A phenylalanine sits on one of the target's helices, among a run of lysines, its oily ring set beside long, charged side chains. It belongs to a Bacteroidota protein, the cytotoxic translational repressor of a toxin-antitoxin stability system, and the binder facing it was a 121-residue nanobody.

Target sequence: MTAEIYLGEEFKRQFKRLAKKYRSLPADFKVLLQSLEADPIQGADLGNGMHKVRMAIASKGKGKSGGARVIAYHVFATHDHLEITLLTIYDKGELANVSDSYLKSLLAGLL

Starting nanobody: QVQLVESGGGLVQPGGSLRLSCAASGRTSSLFEINWVRQPPGKGLEWVSGILLIIDDKTYADSVEGRFTIIRDNDKKMVYLQMTSLKTEDTAVYYCAKGYGDGNVEGLDYEGQGTQVTVSS

Here is the predicted structure of the unmutated complex.
Amino acid sequence: MTAEIYLGEEFKRQFKRLAKKYRSLPADFKVLLQSLEADPIQGADLGNGMHKVRMAIASKGKGKSGGARVIAYHVFATHDHLEITLLTIYDKGELANVSDSYLKSLLAGLL
Amino acid sequence: QVQLVESGGGLVQPGGSLRLSCAASGRTSSLFEINWVRQPPGKGLEWVSGILLIIDDKTYADSVEGRFTIIRDNDKKMVYLQMTSLKTEDTAVYYCAKGYGDGNVEGLDYEGQGTQVTVSS
Repeated sequence: MTAEIYLGEEFKRQFKRLAKKYRSLPADFKVLLQSLEADPIQGADLGNGMHKVRMAIASKGKGKSGGARVIAYHVFATHDHLEITLLTIYDKGELANVSDSYLKSLLAGLL
Repeated sequence: QVQLVESGGGLVQPGGSLRLSCAASGRTSSLFEINWVRQPPGKGLEWVSGILLIIDDKTYADSVEGRFTIIRDNDKKMVYLQMTSLKTEDTAVYYCAKGYGDGNVEGLDYEGQGTQVTVSS
């Protein structure tokens, strides 16, 4: 199976904001990308092709549970080719969870 | 798929300057980092510099920090390596590569022929 990763516009916006807050975020992001390349379908299944993936923020010092969450959207282009769009990222310390209506709005803006 | 092609090498005296170019083409939406690597004569590849494109986060090998600057022109899909205060030790074939460098060359992917930089009096 091959996977191709894309960054959604809200993900980019939130990533840039968090990177100003946490100096480790560039390196943390590379760890996430490598993890998704090795294991493309990971994290809690939210339904509708979405998964919630945990990402550590090293400068917080709280491991994956206390770091960030990334919402990933999966589309199988063929059975051997998966497209992953990172819809958004949030700091667990700022926001405990995201609403279904927010997730639907992100997906609608993508489609 | 993404293709990276480097150019701009040449012959320069010690203390001189050059600017290398890396042109990106193809499916650049899934290109997250561009790296410069080099191969000195008779030696293996070594990592030189990298840029994480989402925030222009730039990193440099200790041997070039303060002398080399990586520069991005997103409108032209170009990345440059501005080299100053060149030394004979900087003589190498230079490549731009995709993948995640983190101070080493393992896992970096380069397809170009490279561009020769020769620093000699």

Every structure and outcome here reflects how a predictive model saw the interface, and none was measured at the bench. Numbering runs sequentially along each chain, without an antibody scheme.

That phenylalanine was F15, and at the start the nanobody's I54 and I55 both rested against it. Another binder loop lay along the target's strand from E4 to L7, while a third reached the helix running from K30 to E37. A script chose the mutations, always building on the best design so far, which we will call the baseline.

The first variant carried F32→Y, adding a hydroxyl to a binder ring that lay against the target's I5, L7 and L33. The predicted verdict on binding was unfavorable. Tyrosine kept L33 but lost the strand residues I5 and L7, probably because a polar hydroxyl is costly to fit among hydrocarbon side chains.

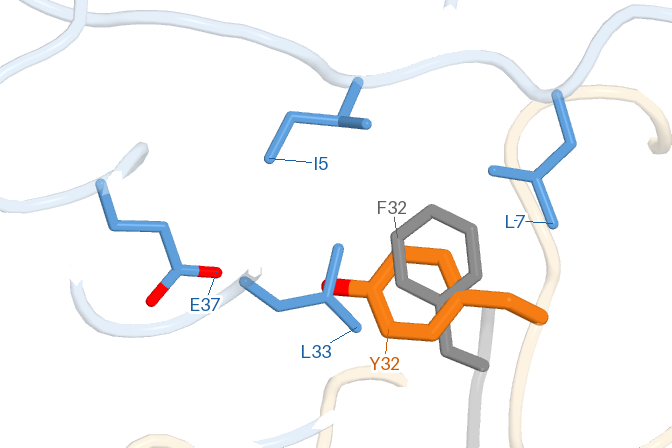
F32→Y, with the old side chain in gray, the new one in orange, and target residues I5, L7, L33 and E37 in blue. Throughout, dashed lines are the polar contacts of just the one model drawn; the text goes by what most predictions agree on, which may be fewer bonds.

Next came I55→F, at a binder position nestled among the target's F15, K16, A19 and P26. Were this mutation made, binding would probably be severely compromised. The model could no longer place the nanobody with confidence, so there were no contacts to inspect. A rigid ring may simply have been too large for the space between these helices.

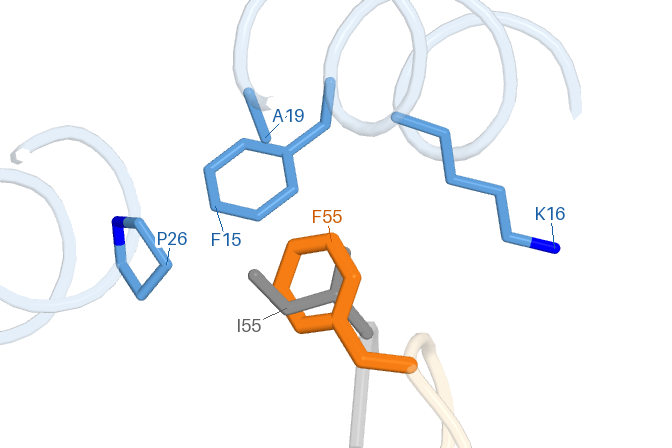
I55→F beside target residues F15, K16, A19 and P26.

Another variant combined F32→I, L52→I and D57→T. In the baseline, F32 touched the target's I5, L7 and L33, L52 touched P26, F29 and K30, and D57 leaned on P26. With these mutations in place, the binder was predicted to underperform the baseline. I32 kept the same partners, but I52 lost F29 and T57 only grazed P26, while the unchanged I54 slipped off the target's F11 and F29. Looser packing on those aromatics is a plausible cause, though no single mutation can be blamed.

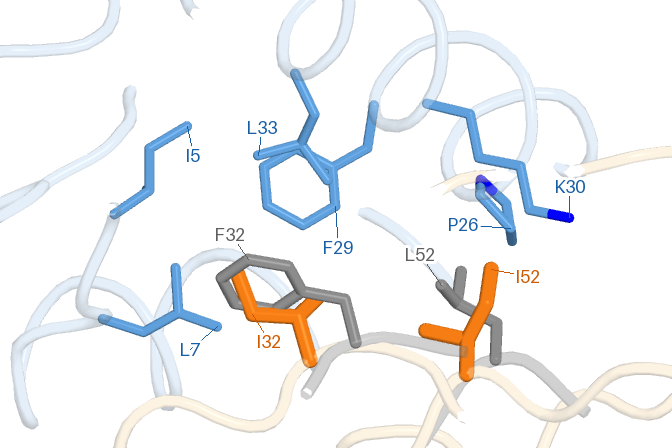
F32→I and L52→I with target residues I5, L7, P26, F29, K30 and L33.

Y100→K replaced a binder tyrosine that lay across the target's L33 and Q34 and hydrogen-bonded to E37. By the computation, this should lower affinity. Lysine touched only Q34 and formed no salt bridge with E37, despite their opposite charges. A slim, flexible chain was likely a poor substitute for a ring covering L33.

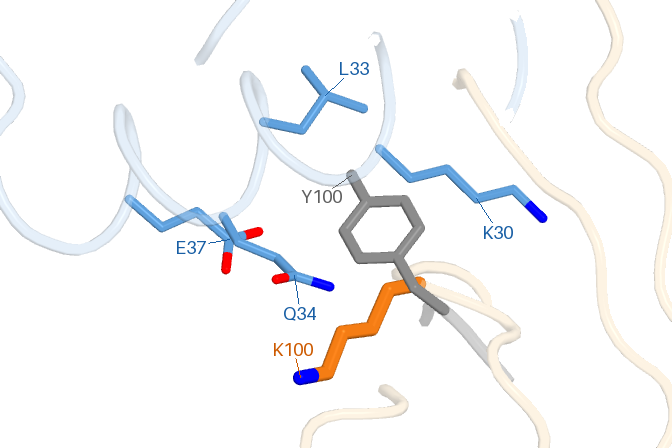
Y100→K near target residues K30, L33, Q34 and E37.

F32→M, I54→W and D102→W arrived together. F32 had sat against the target's I5, L7 and L33, I54 among F11, K12, F15 and F29, and D102 in a salt bridge with K30. Edited this way, the nanobody was expected to bind far less strongly. No reliable arrangement of the complex emerged. Crowding by tryptophan and the loss of a charge pair were both possible causes, and this variant could not separate them.

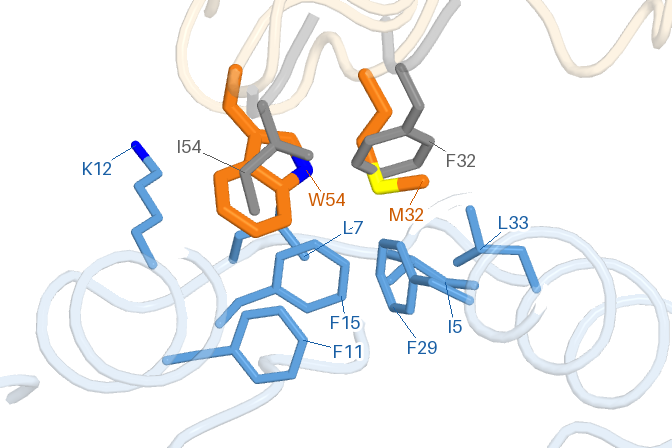
I54→W and F32→M with target residues I5, L7, F11, K12, F15, F29 and L33.

I55→S put a small polar residue where the binder's isoleucine had met the target's F15, K16, A19 and P26. When it was introduced into the baseline, modelled binding declined. Serine reached only F15, which suggests that it left uncovered much of the nonpolar surface that isoleucine had buried.

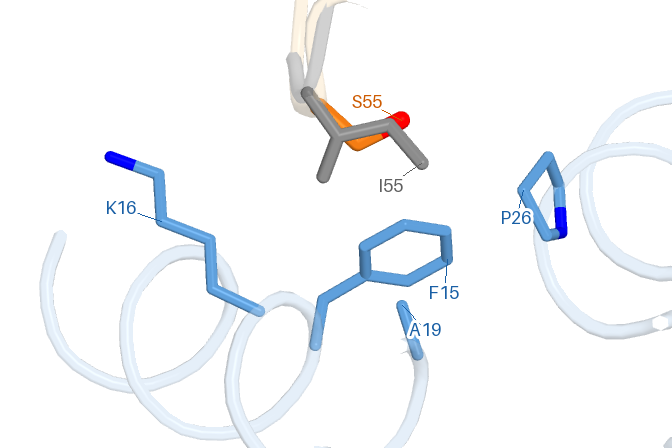
I55→S and the target's F15, K16, A19 and P26.

Next door, I54→M exchanged a branched side chain for a longer, unbranched one amid the target's F11, K12, F15 and F29. The computed verdict was strongly unfavorable. The model found no convincing pose, so contacts cannot explain the result. Since methionine is also hydrophobic, a reasonable inference is that this spot depended on isoleucine's compact shape.

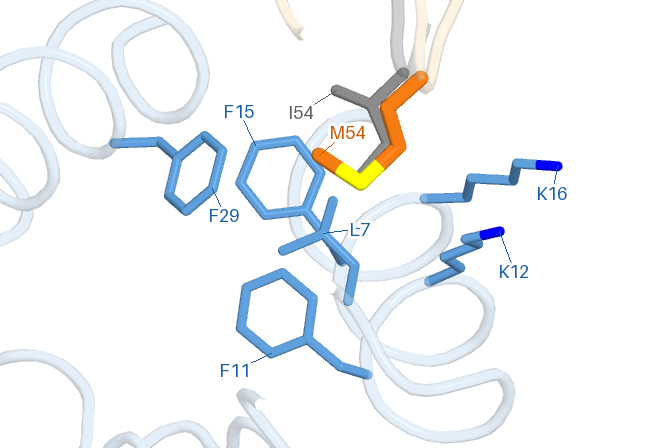
I54→M among target residues L7, F11, K12, F15, K16 and F29.

R27→G removed the binder arginine that formed a salt bridge with the target's E4. If this change were made, binding would probably be about the same, and the baseline kept its arginine. Glycine made no lasting contact, while the binder's S30 traded packing against E4 for a hydrogen bond to the backbone of I5. Either that compensated, or the salt bridge was worth little, as is common for charge pairs exposed to water.

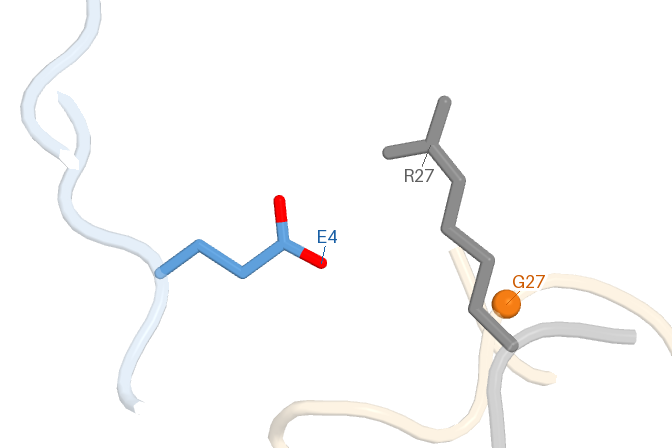
R27→G with the target's E4.

S29→W placed a large ring system where a small binder serine had touched the target's Y6. With tryptophan there, the binder fell short of the baseline in the prediction. W29 found no steady partner, and the nanobody adopted a different pose, perhaps because the original one had no room for it.

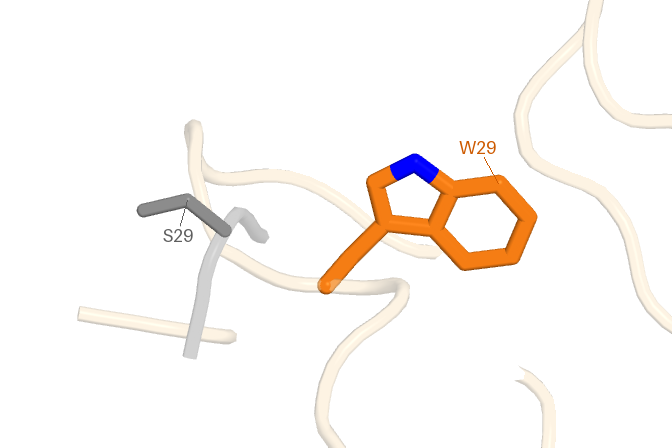
S29→W, with the old binder laid onto the new pose and no target residue close enough to draw.

G101→S added a small side chain at a binder position that had no consistent contact with the target. In silico, this should raise affinity, and the variant became the new baseline. The backbone of S101 hydrogen-bonded to the target's K30. Elsewhere, the binder's S30 bonded to the backbone of I5, and its I54 reached L7. Because the bond to K30 used the main chain, serine may have helped by steadying a loop that glycine had left flexible.

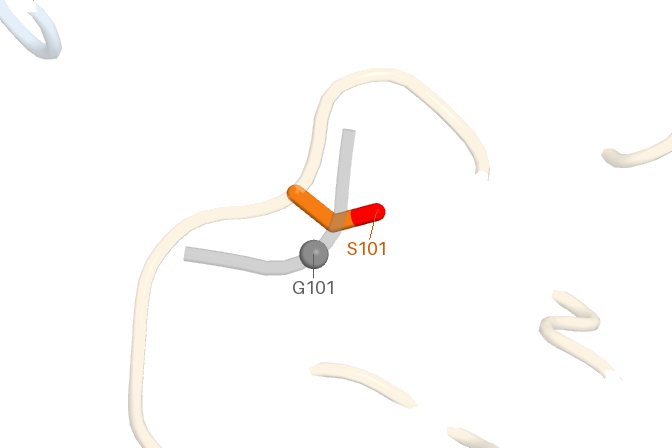
G101→S, with no target residue near enough to be shown.

With S101 carried forward, I55→W enlarged a binder residue that now touched the target's F15, K16 and P26. So edited, the nanobody was predicted to bind much more weakly. As with phenylalanine here, the model could not settle on a trustworthy complex, reinforcing the idea that aromatic bulk did not fit.

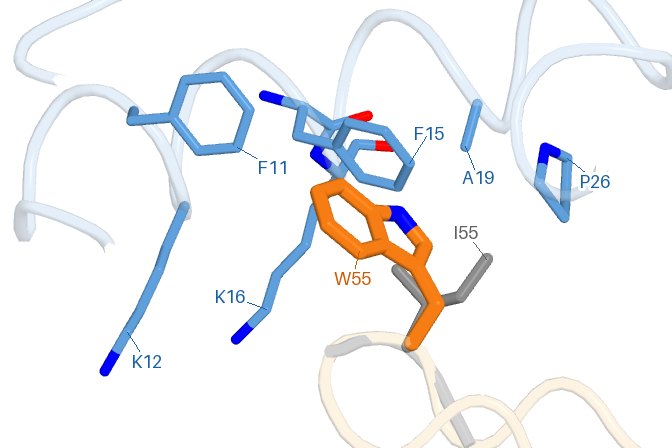
I55→W, laid onto the earlier design's pose, with target residues F11, K12, F15, K16, A19 and P26.

I55→M offered the same target residues, F15, K16 and P26, a flexible chain close to isoleucine in volume. Once it was introduced, computed binding dropped sharply. Methionine touched F15, K16 and A19 but not P26. The binder's L52 also lost F29, its S29 lost Y6, and its S30 lost the bond to I5. A different shape at this one position apparently disturbed the seating of other parts of the interface.

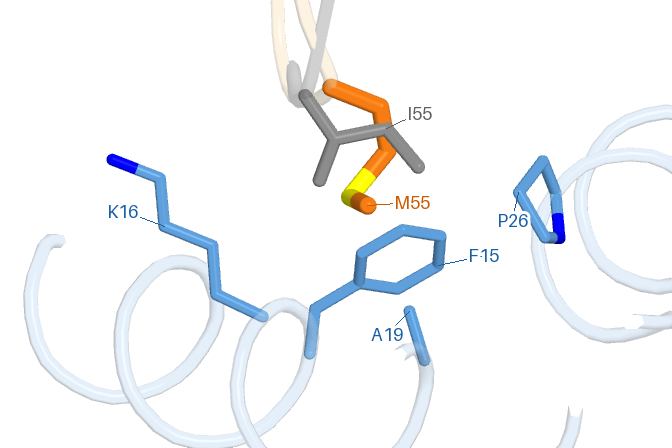
I55→M alongside target residues F15, K16, A19 and P26.

Y100→F took the hydroxyl off the binder tyrosine, which in this baseline lay against the target's K30, L33 and Q34 and hydrogen-bonded to E37. The model's verdict on binding was unfavorable. The ring stayed on K30 and L33, but both the Q34 contact and the E37 bond disappeared. The polar tip probably helped position the ring on this partly polar stretch of helix.

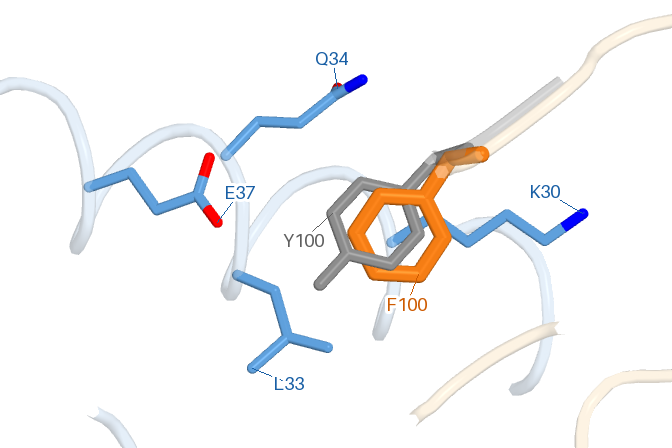
Y100→F with the target's K30, L33, Q34 and E37.

F32→I, I54→Y and Y100→W changed all three binding loops at once. F32 had contacted the target's I5, L7 and L33, I54 had met L7, F11, K12, F15 and F29, and Y100 had spanned K30 to E37. Were these mutations made, binding would probably suffer badly. I32 held its partners, and W100 touched I5 and L33 while still bonding to E37, but Y54 retained only L7 and K12. Its departure from the target's phenylalanines is a natural suspect, although that mutation was never tested alone.

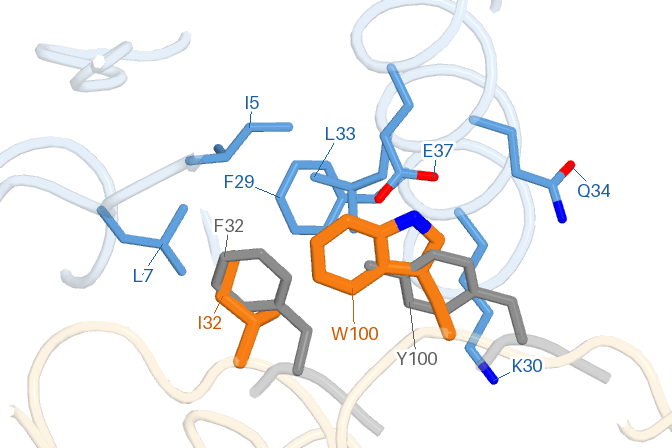
Y100→W and F32→I with target residues I5, L7, F29, K30, L33, Q34 and E37.

F32→L swapped the binder ring on the target's I5, L7 and L33 for a smaller aliphatic side chain. With leucine in place, the binder was predicted to outperform the baseline, and the mutation was kept. L32 touched the same residues, and the changes appeared around it. The binder's R27 gained a salt bridge to E83, S30 settled against Y6, and Y100 gained a backbone hydrogen bond with Q34. In exchange, S30 lost its bonds to E4 and I5, and I54 lost F29. Leucine may have filled the patch while letting neighboring residues sit more comfortably.

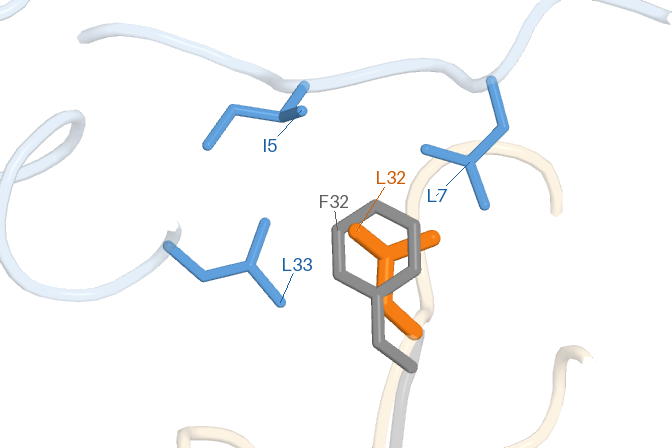
F32→L against target residues I5, L7 and L33.

S29→G, D102→G and D109→T were then made together. The binder's S29 only brushed the target's Y6, and neither aspartate had a steady contact, D102 having by now lost its early pairing with K30. In the model, this combination raised affinity, and it became the baseline. G29 still skimmed Y6, G102 lightly touched Q34, and T109 had no regular partner. Those contacts do not explain the gain. Altered loop flexibility or reduced negative charge might, but no one mutation can take the credit.

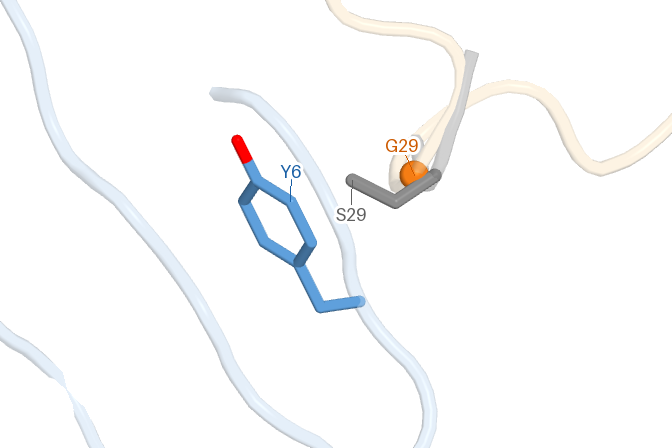
S29→G next to the target's Y6.

That variant was the best overall. It carried S29→G, F32→L, G101→S, D102→G and D109→T, had a confidently modelled interface, and was predicted to bind far better than the starting nanobody.

Final nanobody: QVQLVESGGGLVQPGGSLRLSCAASGRTGSLLEINWVRQPPGKGLEWVSGILLIIDDKTYADSVEGRFTIIRDNDKKMVYLQMTSLKTEDTAVYYCAKGYSGGNVEGLTYEGQGTQVTVSS

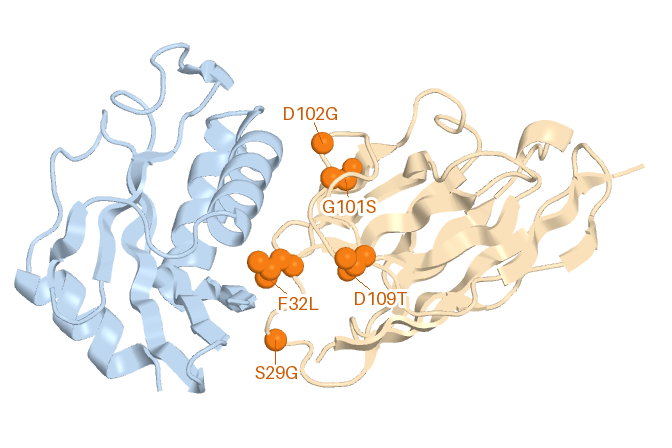
The whole final complex, with the target in pale blue, the binder in pale orange, and side chains that differ from the start as orange spheres.

For this target, the predictions favor compact hydrophobic side chains of the proper shape. They favor isoleucine at binder positions 54 and 55, on the surface around the target's F15, supported by L52 against P26 and F29. At position 32 they favor leucine, facing the target's I5, L7 and L33. Along the helix from K30 to E37, they prefer tyrosine at 100 to lysine or phenylalanine, and serine to glycine at 101, whose backbone joined the binder's E33 in holding the target's K30.

The salt bridge from binder position 27 appeared dispensable, and the best design did without aspartate at 102. The changes to avoid, as modelled, are tryptophan at 29, tyrosine at 32, a small polar residue at 55 and, above all, methionine or aromatic rings at 54 and 55, though rings at 54 were only tried alongside other mutations.